The target was restriction endonuclease subunit R from a Bacteroidota bacterium, or possibly a single domain of it. Its site consisted of a helix bearing both polar and hydrophobic side chains, flanked by two stretches of strand and loop.

Target sequence: MQLHFSNYSIRTRSGEKEEVWDIIRRRWVALTPEEWVRQHLLHYFVHDLHFPAGRVAVEKQVVVNGLKKRTDILLFDQEARPLLLVECKSPDVPLTDQTFRQAAIYNLEWKVPFMMISNGHSHYCAAIDHEAQSFTMLEGLPELA

Starting design, a helical minibinder of 84 residues: NKLEKMIKAQGKKLVKQILRMFADLYTKKNSKMLRKKFEKVIEKYMKKARKPGQDFNELLEELMEELFKKEEEFQKKYGKKKNQ

Computed backbone of the complex, before any changes:
Amino acid sequence: MQLHFSNYSIRTRSGEKEEVWDIIRRRWVALTPEEWVRQHLLHYFVHDLHFPAGRVAVEKQVVVNGLKKRTDILLFDQEARPLLLVECKSPDVPLTDQTFRQAAIYNLEWKVPFMMISNGHSHYCAAIDHEAQSFTMLEGLPELA
Amino acid sequence: NKLEKMIKAQGKKLVKQILRMFADLYTKKNSKMLRKKFEKVIEKYMKKARKPGQDFNELLEELMEELFKKEEEFQKKYGKKKNQ
């Protein structure tokens, strides 16, 4: 599927290392190619899709079946349930249907109804059927907010 | 040992998930072949789990990566081509 990023006012600064402002965690973090993708997606959700920032988590750690798991981006619905899990990759990491299926398997225990993977220029999204342990590729993002 | 049992249980769960999530790419015969290859990978990691000093999360991540690698290699040989 295709996403169109606007020209966001993403804050950066230079010091001993390059940093980028994280609009969700409200702090400076190291600027890596993957982090650049993550910040673009956060701006896309909040500014282009108007998704409430208060229902977004970044690099959240939870315990699932006794294991500590960390997500890249997690959107929650109005009842504070996981809605969309997003995995961010560096732009130079190729994405395929197969890599998306693998990412979905890694994340089945989150029980999200929707999952997305992005490297900034290639994007995949699917609805997850947790009873059947299968998924349906979507041609765009589902309605979120 | 406890770690070995945990690796076996989680490995079997993961194999089931992989076979279901990739089921549309294979015939029934080829899925059975792939399952047998996956079972050998599980046995390899069960043997690793018997060694002292092993970490569950590290072993499980390595197991998962090897299962995915085996699936990719298998798909190139035996996968159906649906979207040409």

All effects on binding described here, like the structures themselves, were computed rather than measured. Each trial made substitutions in the baseline, the best design up to that point, and was judged against it.

## Trial 1: positions 13 and 57

In p.Lys13Ser + p.Asn57Leu, the binder exchanged a lysine salt-bridged to target Glu109 and an asparagine that grazed target Leu67. Computed binding went down. The variant could not be placed reliably, so contacts offered no explanation.

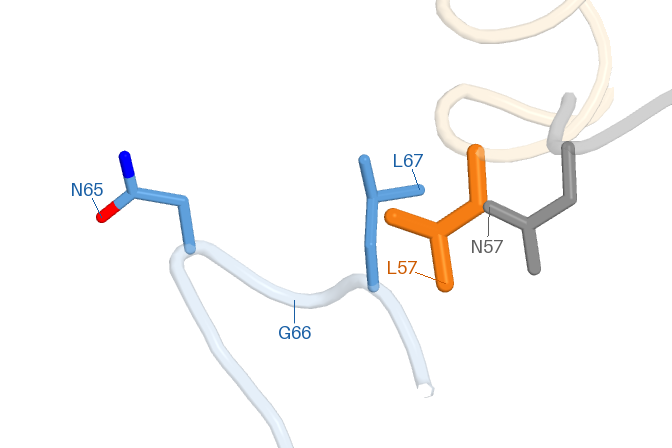
The p.Asn57Leu substitution, with the old side chain in gray, the new in orange, and target Asn65, Gly66 and Leu67 in blue. Dashes in these pictures mark polar contacts in a single prediction; the discussion ignores those that don't recur across predictions.

## Trial 2: positions 13, 21, 57 and 75

Next came p.Lys13Met + p.Met21Phe + p.Asn57Gln + p.Gln75Asn. Besides revisiting positions 13 and 57, it changed Met21 in helix 1, which lay against target Ile105, Gln133, Ser134 and Phe135, and Gln75 in helix 3, which hydrogen-bonded to target Gln98. The set was predicted to strengthen binding and became the baseline.

Phe21 kept methionine's contacts, including a backbone hydrogen bond to target Arg101, and added target Ala104 and Leu108. Gln57 rested on target Leu67 and hydrogen-bonded to the backbone of target Lys68. Fuller hydrophobic packing and the new bond plausibly outweighed the loss of the salt bridge at 13, the bond at 75 and binder Phe68's contact with target Tyr106, though no substitution was isolated.

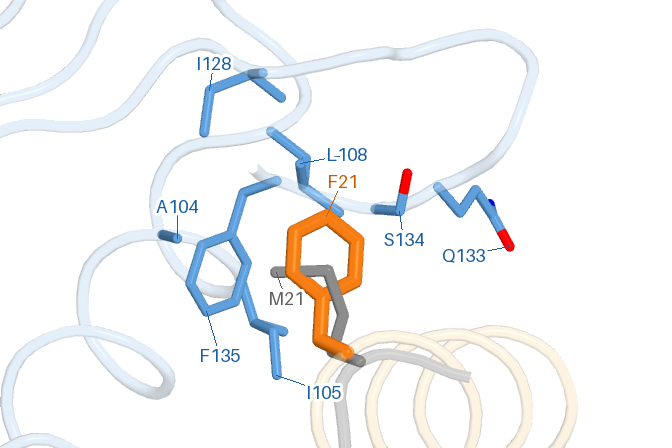
The p.Met21Phe substitution among target Ala104, Ile105, Leu108 and Phe135.

## Trial 3: positions 14 and 22

The pair p.Leu14Phe + p.Phe22Tyr enlarged two residues of helix 1. Leu14 had brushed target Ile105, while Phe22 had nestled against target Gln98, Arg101 and Ile105. The calculation strongly disfavored the pair and gave no dependable arrangement. Crowding or the cost of burying a hydroxyl may have been responsible.

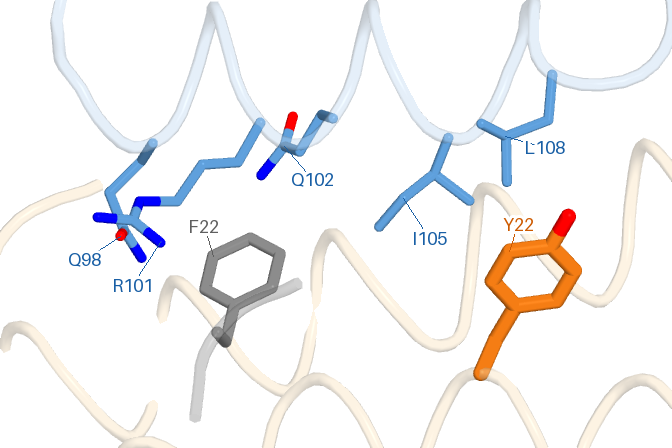
An overlay of p.Phe22Tyr on the baseline pose, with target Gln98, Arg101 and Ile105.

## Trial 4: positions 17 and 24

Before p.Gln17Trp + p.Asp24Pro, binder Gln17 leaned on target Leu108 and binder Asp24 formed a salt bridge with target Arg101. The substitutions were predicted to destabilize the complex.

Tryptophan additionally reached target His130 and Gln133, and binder Phe22 gained target Gln102. However, the salt bridge vanished, along with binder Leu25's packing against that arginine and binder Gln57's hydrogen bond. The added surface apparently did not repay these losses, and proline may also have distorted helix 1.

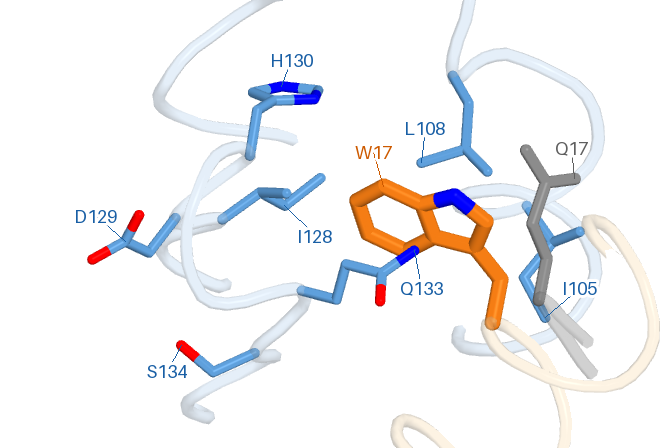
The p.Gln17Trp substitution beside target Leu108, His130 and Gln133.

## Trial 5: positions 21, 52, 56 and 57

The set p.Phe21Ala + p.Pro52Glu + p.Phe56Glu + p.Gln57Phe replaced the ring lying between the target's helix and strand, a loop proline without steady contacts, and two neighbors of target Leu67. Computed binding fell sharply, and no reliable complex emerged. Losing two packed rings and a hydrogen-bonding amide was a likely cause.

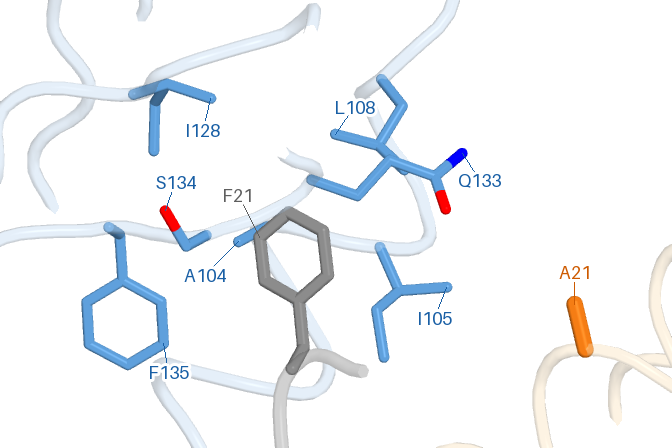
An overlay of p.Phe21Ala on the baseline pose, with target Ile105, Leu108 and Phe135.

## Trial 6: positions 24 and 64

With p.Asp24Ala + p.Met64Ile, the changes fell on the aspartate paired with target Arg101 and the methionine lying against target Tyr106. They were predicted to weaken binding greatly, leaving the binder's position uncertain. Alanine cannot form a salt bridge, and branched isoleucine may have lacked methionine's flexible reach.

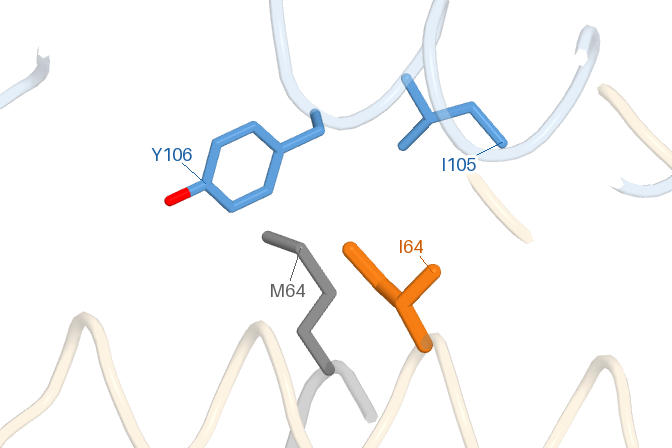
An overlay of p.Met64Ile on the baseline pose, with target Ile105 and Tyr106.

## Trial 7: positions 56 and 72

In helix 3, p.Phe56Met + p.Glu72Ser replaced a ring touching target Leu67 and a carboxylate hydrogen-bonded to target Gln102. Computed binding was essentially unchanged, and the baseline stood. Methionine shifted to target Gly66 and serine preserved the bond, suggesting that each offered a comparable interaction.

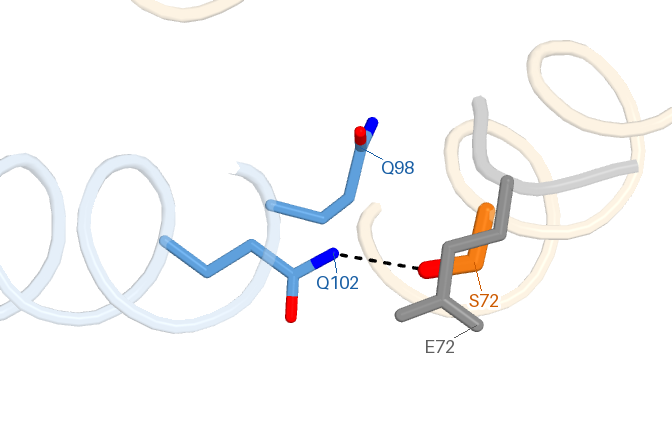
The p.Glu72Ser substitution near target Gln98 and Gln102.

## Trial 8: positions 57 and 71

Both binder residues in p.Gln57Trp + p.Glu71Leu had made hydrogen bonds, Gln57 to the backbone of target Lys68 and Glu71 to target Gln98. The pair was predicted to destabilize the complex severely. No trustworthy geometry resulted, but the hydrophobic replacements may have left those polar partners unsatisfied.

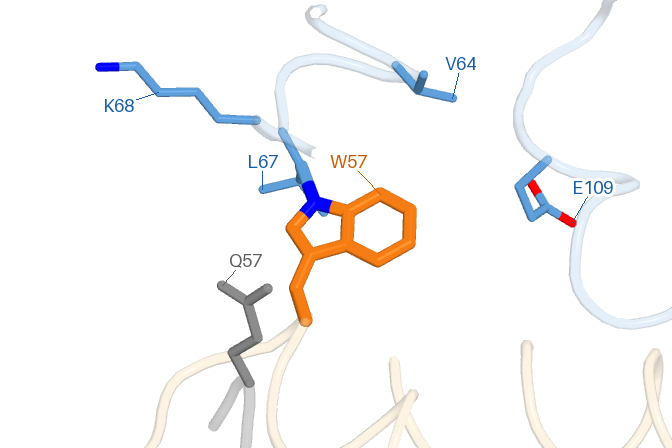
The p.Gln57Trp substitution with target Val64, Leu67, Lys68 and Glu109.

## Trial 9: positions 21 and 25

The pair p.Phe21Met + p.Leu25Phe restored methionine in place of the ring between target Leu108 and Phe135, and enlarged a leucine resting on target Arg101. It was disfavored by the calculation. Phe25 still touched the arginine, but Met21 lacked the ring's contacts with target Ala104, Leu108 and Gln133. This supported a preference for phenylalanine at 21, although position 25 could have contributed.

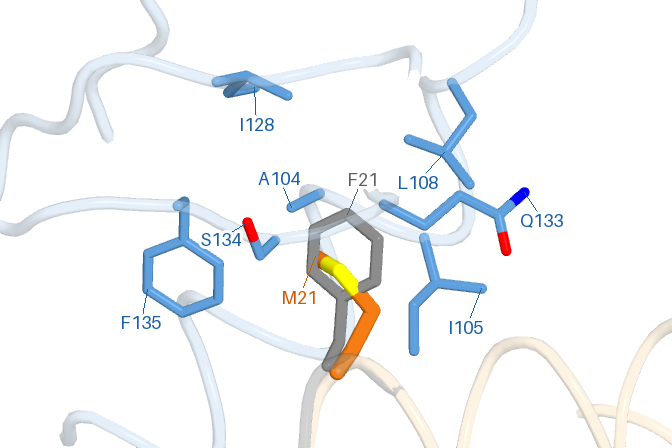
The p.Phe21Met substitution among target Ala104, Ile105, Leu108 and Phe135.

## Trial 10: positions 17 and 68

In p.Gln17Leu + p.Phe68His, the outgoing glutamine had touched target Leu108, and the phenylalanine target Gln102 and Ile105. Computed binding dropped steeply, with no well-defined placement. The smaller, more polar histidine may have covered the isoleucine poorly, or the amide at 17 may have mattered.

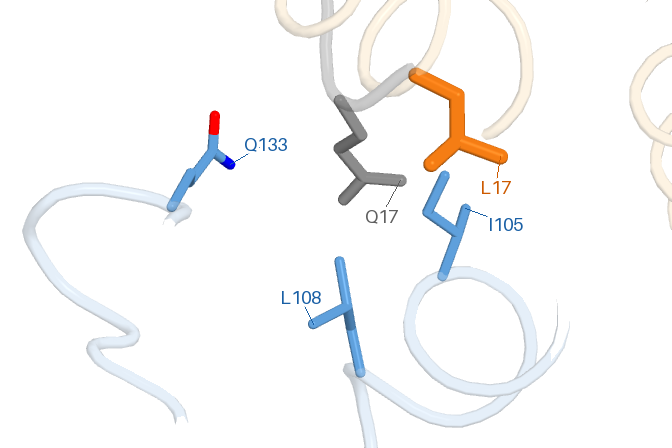
An overlay of p.Gln17Leu on the baseline pose, with target Ile105, Leu108 and Gln133.

## Trial 11: positions 38 and 60

The substitutions p.Phe38Leu + p.Leu60Gln involved a helix 2 residue without steady target contact and a helix 3 residue against target Leu67. They were predicted to stabilize the complex and were carried forward. Gln60 kept that contact, Leu38 made no lasting one, and binder Gln17 gained target Ile105. The helices may have settled differently, but the contacts explained little.

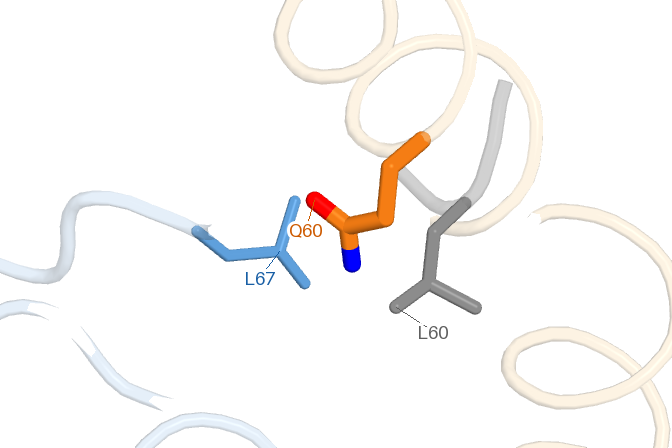
The p.Leu60Gln substitution beside target Leu67.

## Trial 12: positions 66 and 67

Neither helix 3 residue changed by p.Glu66Asp + p.Leu67Met had consistently touched the target. The variant was heavily disfavored by the calculation and could not be positioned with confidence. Contacts gave no reason, though aspartate's low helix propensity was one possibility.

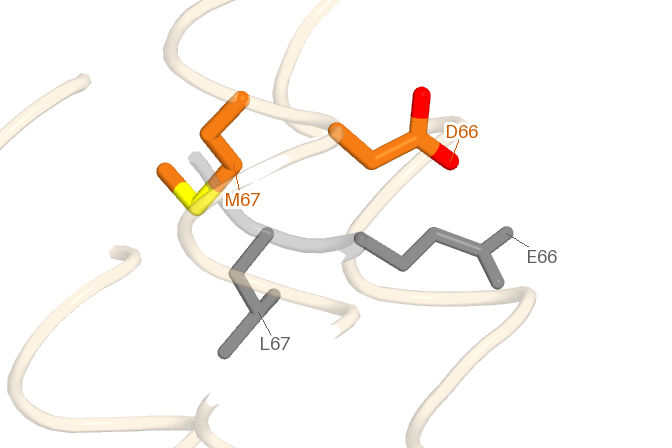
An overlay of binder substitutions p.Glu66Asp + p.Leu67Met on the baseline pose.

## Trial 13: positions 5 and 29

Two charge reversals, p.Lys5Glu + p.Lys29Glu, affected lysines in helices 1 and 2 that had no regular target partner. Computed binding stayed about level, and the baseline was retained. Neither glutamate engaged the target, which probably explained the indifference.

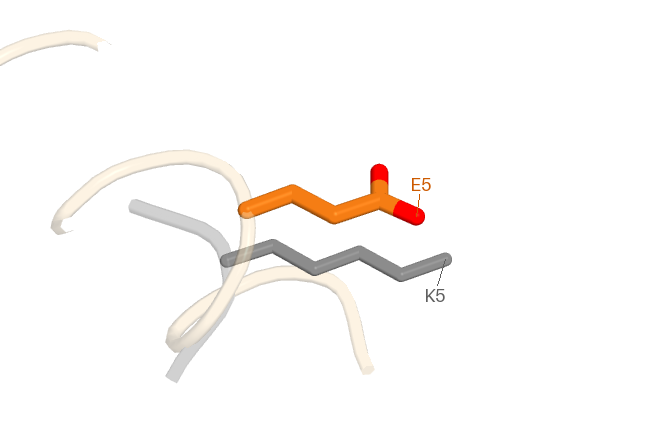
The p.Lys5Glu substitution in the binder.

## Trial 14: positions 64 and 68

The pair p.Met64Arg + p.Phe68Tyr altered the methionine on target Tyr106 and the ring on target Gln102 and Ile105. It was predicted to weaken binding markedly, and the interface was left unresolved. A charge and a hydroxyl may have been costly to bury against this part of the target helix.

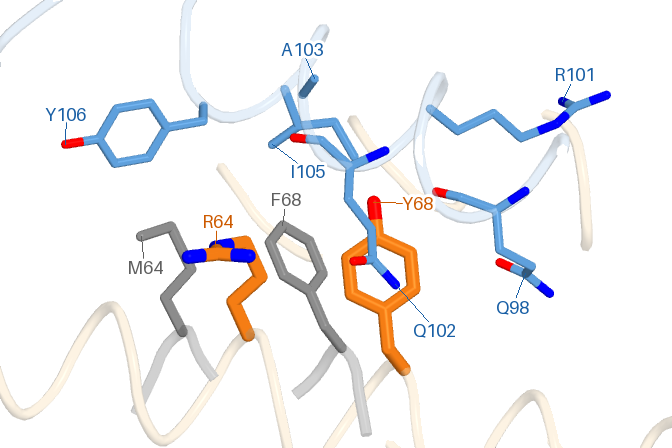
An overlay of p.Met64Arg + p.Phe68Tyr on the baseline pose, with target Gln102, Ile105 and Tyr106.

## Trial 15: positions 56 and 68

In p.Phe56Val + p.Phe68Tyr, the same tyrosine accompanied replacement of the ring on target Leu67. Computed binding went far down, without a dependable structure. Every variant lacking Phe68 had now fared poorly, suggesting a need for a nonpolar ring there, although each carried a second substitution.

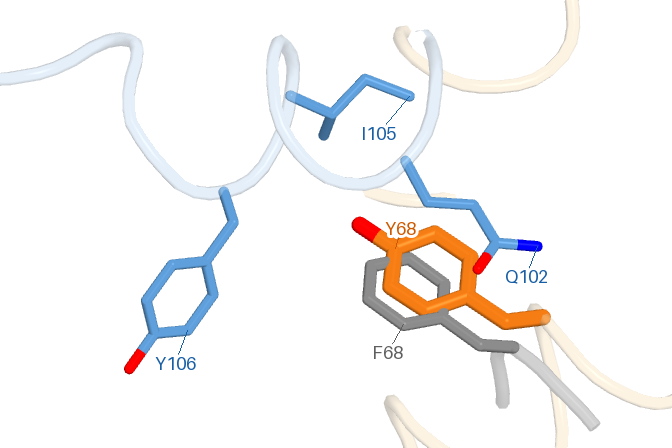
The p.Phe68Tyr substitution facing target Gln102, Ile105 and Tyr106.

## Trial 16: positions 17 and 71

Before p.Gln17Arg + p.Glu71Asp, binder Gln17 lay against target Ile105 and Leu108, and binder Glu71 hydrogen-bonded to target Gln98. The pair was predicted to destabilize the complex greatly, and no new contacts could be assigned. Arginine may have suited the hydrophobic patch poorly, while aspartate may have fallen short of its partner.

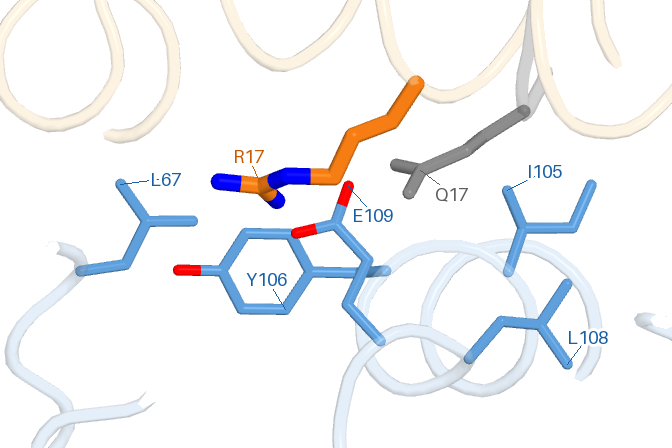
The p.Gln17Arg substitution near target Ile105, Leu108 and Glu109.

## Trial 17: positions 29 and 67

The combination p.Lys29Glu + p.Leu67Met joined two earlier substitutions at binder positions without steady target contacts. It was favored by the calculation and became the baseline. Neither new residue engaged the target, so the gain went unexplained. In hindsight, the loss in trial 12 probably involved Asp66, alone or together with Met67.

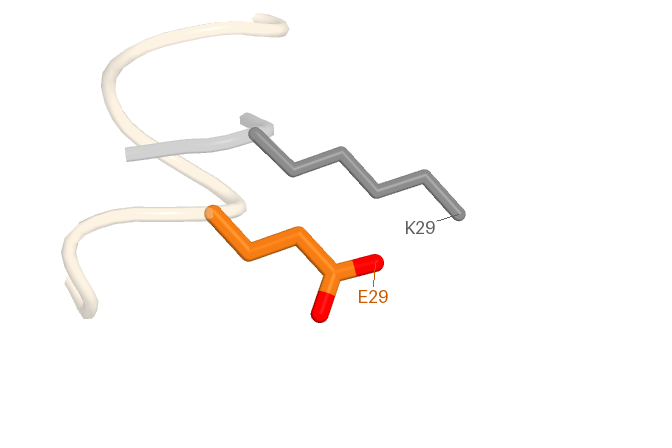
The p.Lys29Glu substitution in the binder.

## The resulting design

The best design combined the substitutions of trials 2, 11 and 17. Its interface was modelled with confidence, and the calculation strongly favored it over the start.

Final sequence: NKLEKMIKAQGKMLVKQILRFFADLYTKENSKMLRKKLEKVIEKYMKKARKPGQDFQELQEELMEEMFKKEEEFNKKYGKKKNQ

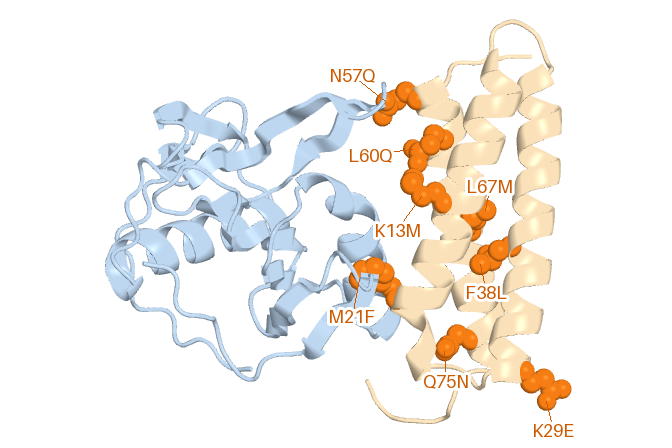
The final complex, with the target pale blue, the binder pale orange and side chains differing from the start as orange spheres.

The predictions favored a hydrophobic center around target Ile105, built from binder Phe21, Phe22 and Phe68, with Phe21 also reaching target Ala104, Leu108 and Phe135. Beside it, they favored long, uncharged side chains: binder Gln17 on target Leu108, binder Met64 on target Tyr106, and binder Phe56 and Gln60 on target Leu67.

At the rim, the preferred design paired binder Asp24 with target Arg101, with binder Leu25 packed alongside. Binder Gln57, Glu71 and Glu72 hydrogen-bonded to the target's Lys68 backbone, Gln98 and Gln102, respectively. Methionine at 56 and serine at 72 were tolerated together.

Although substitutions were never tested singly, the predictions argued against shrinking binder residue 21, adding polarity at 22 or 68, replacing Gln17 or Met64, and removing or shortening the polar groups at 24, 57 and 71.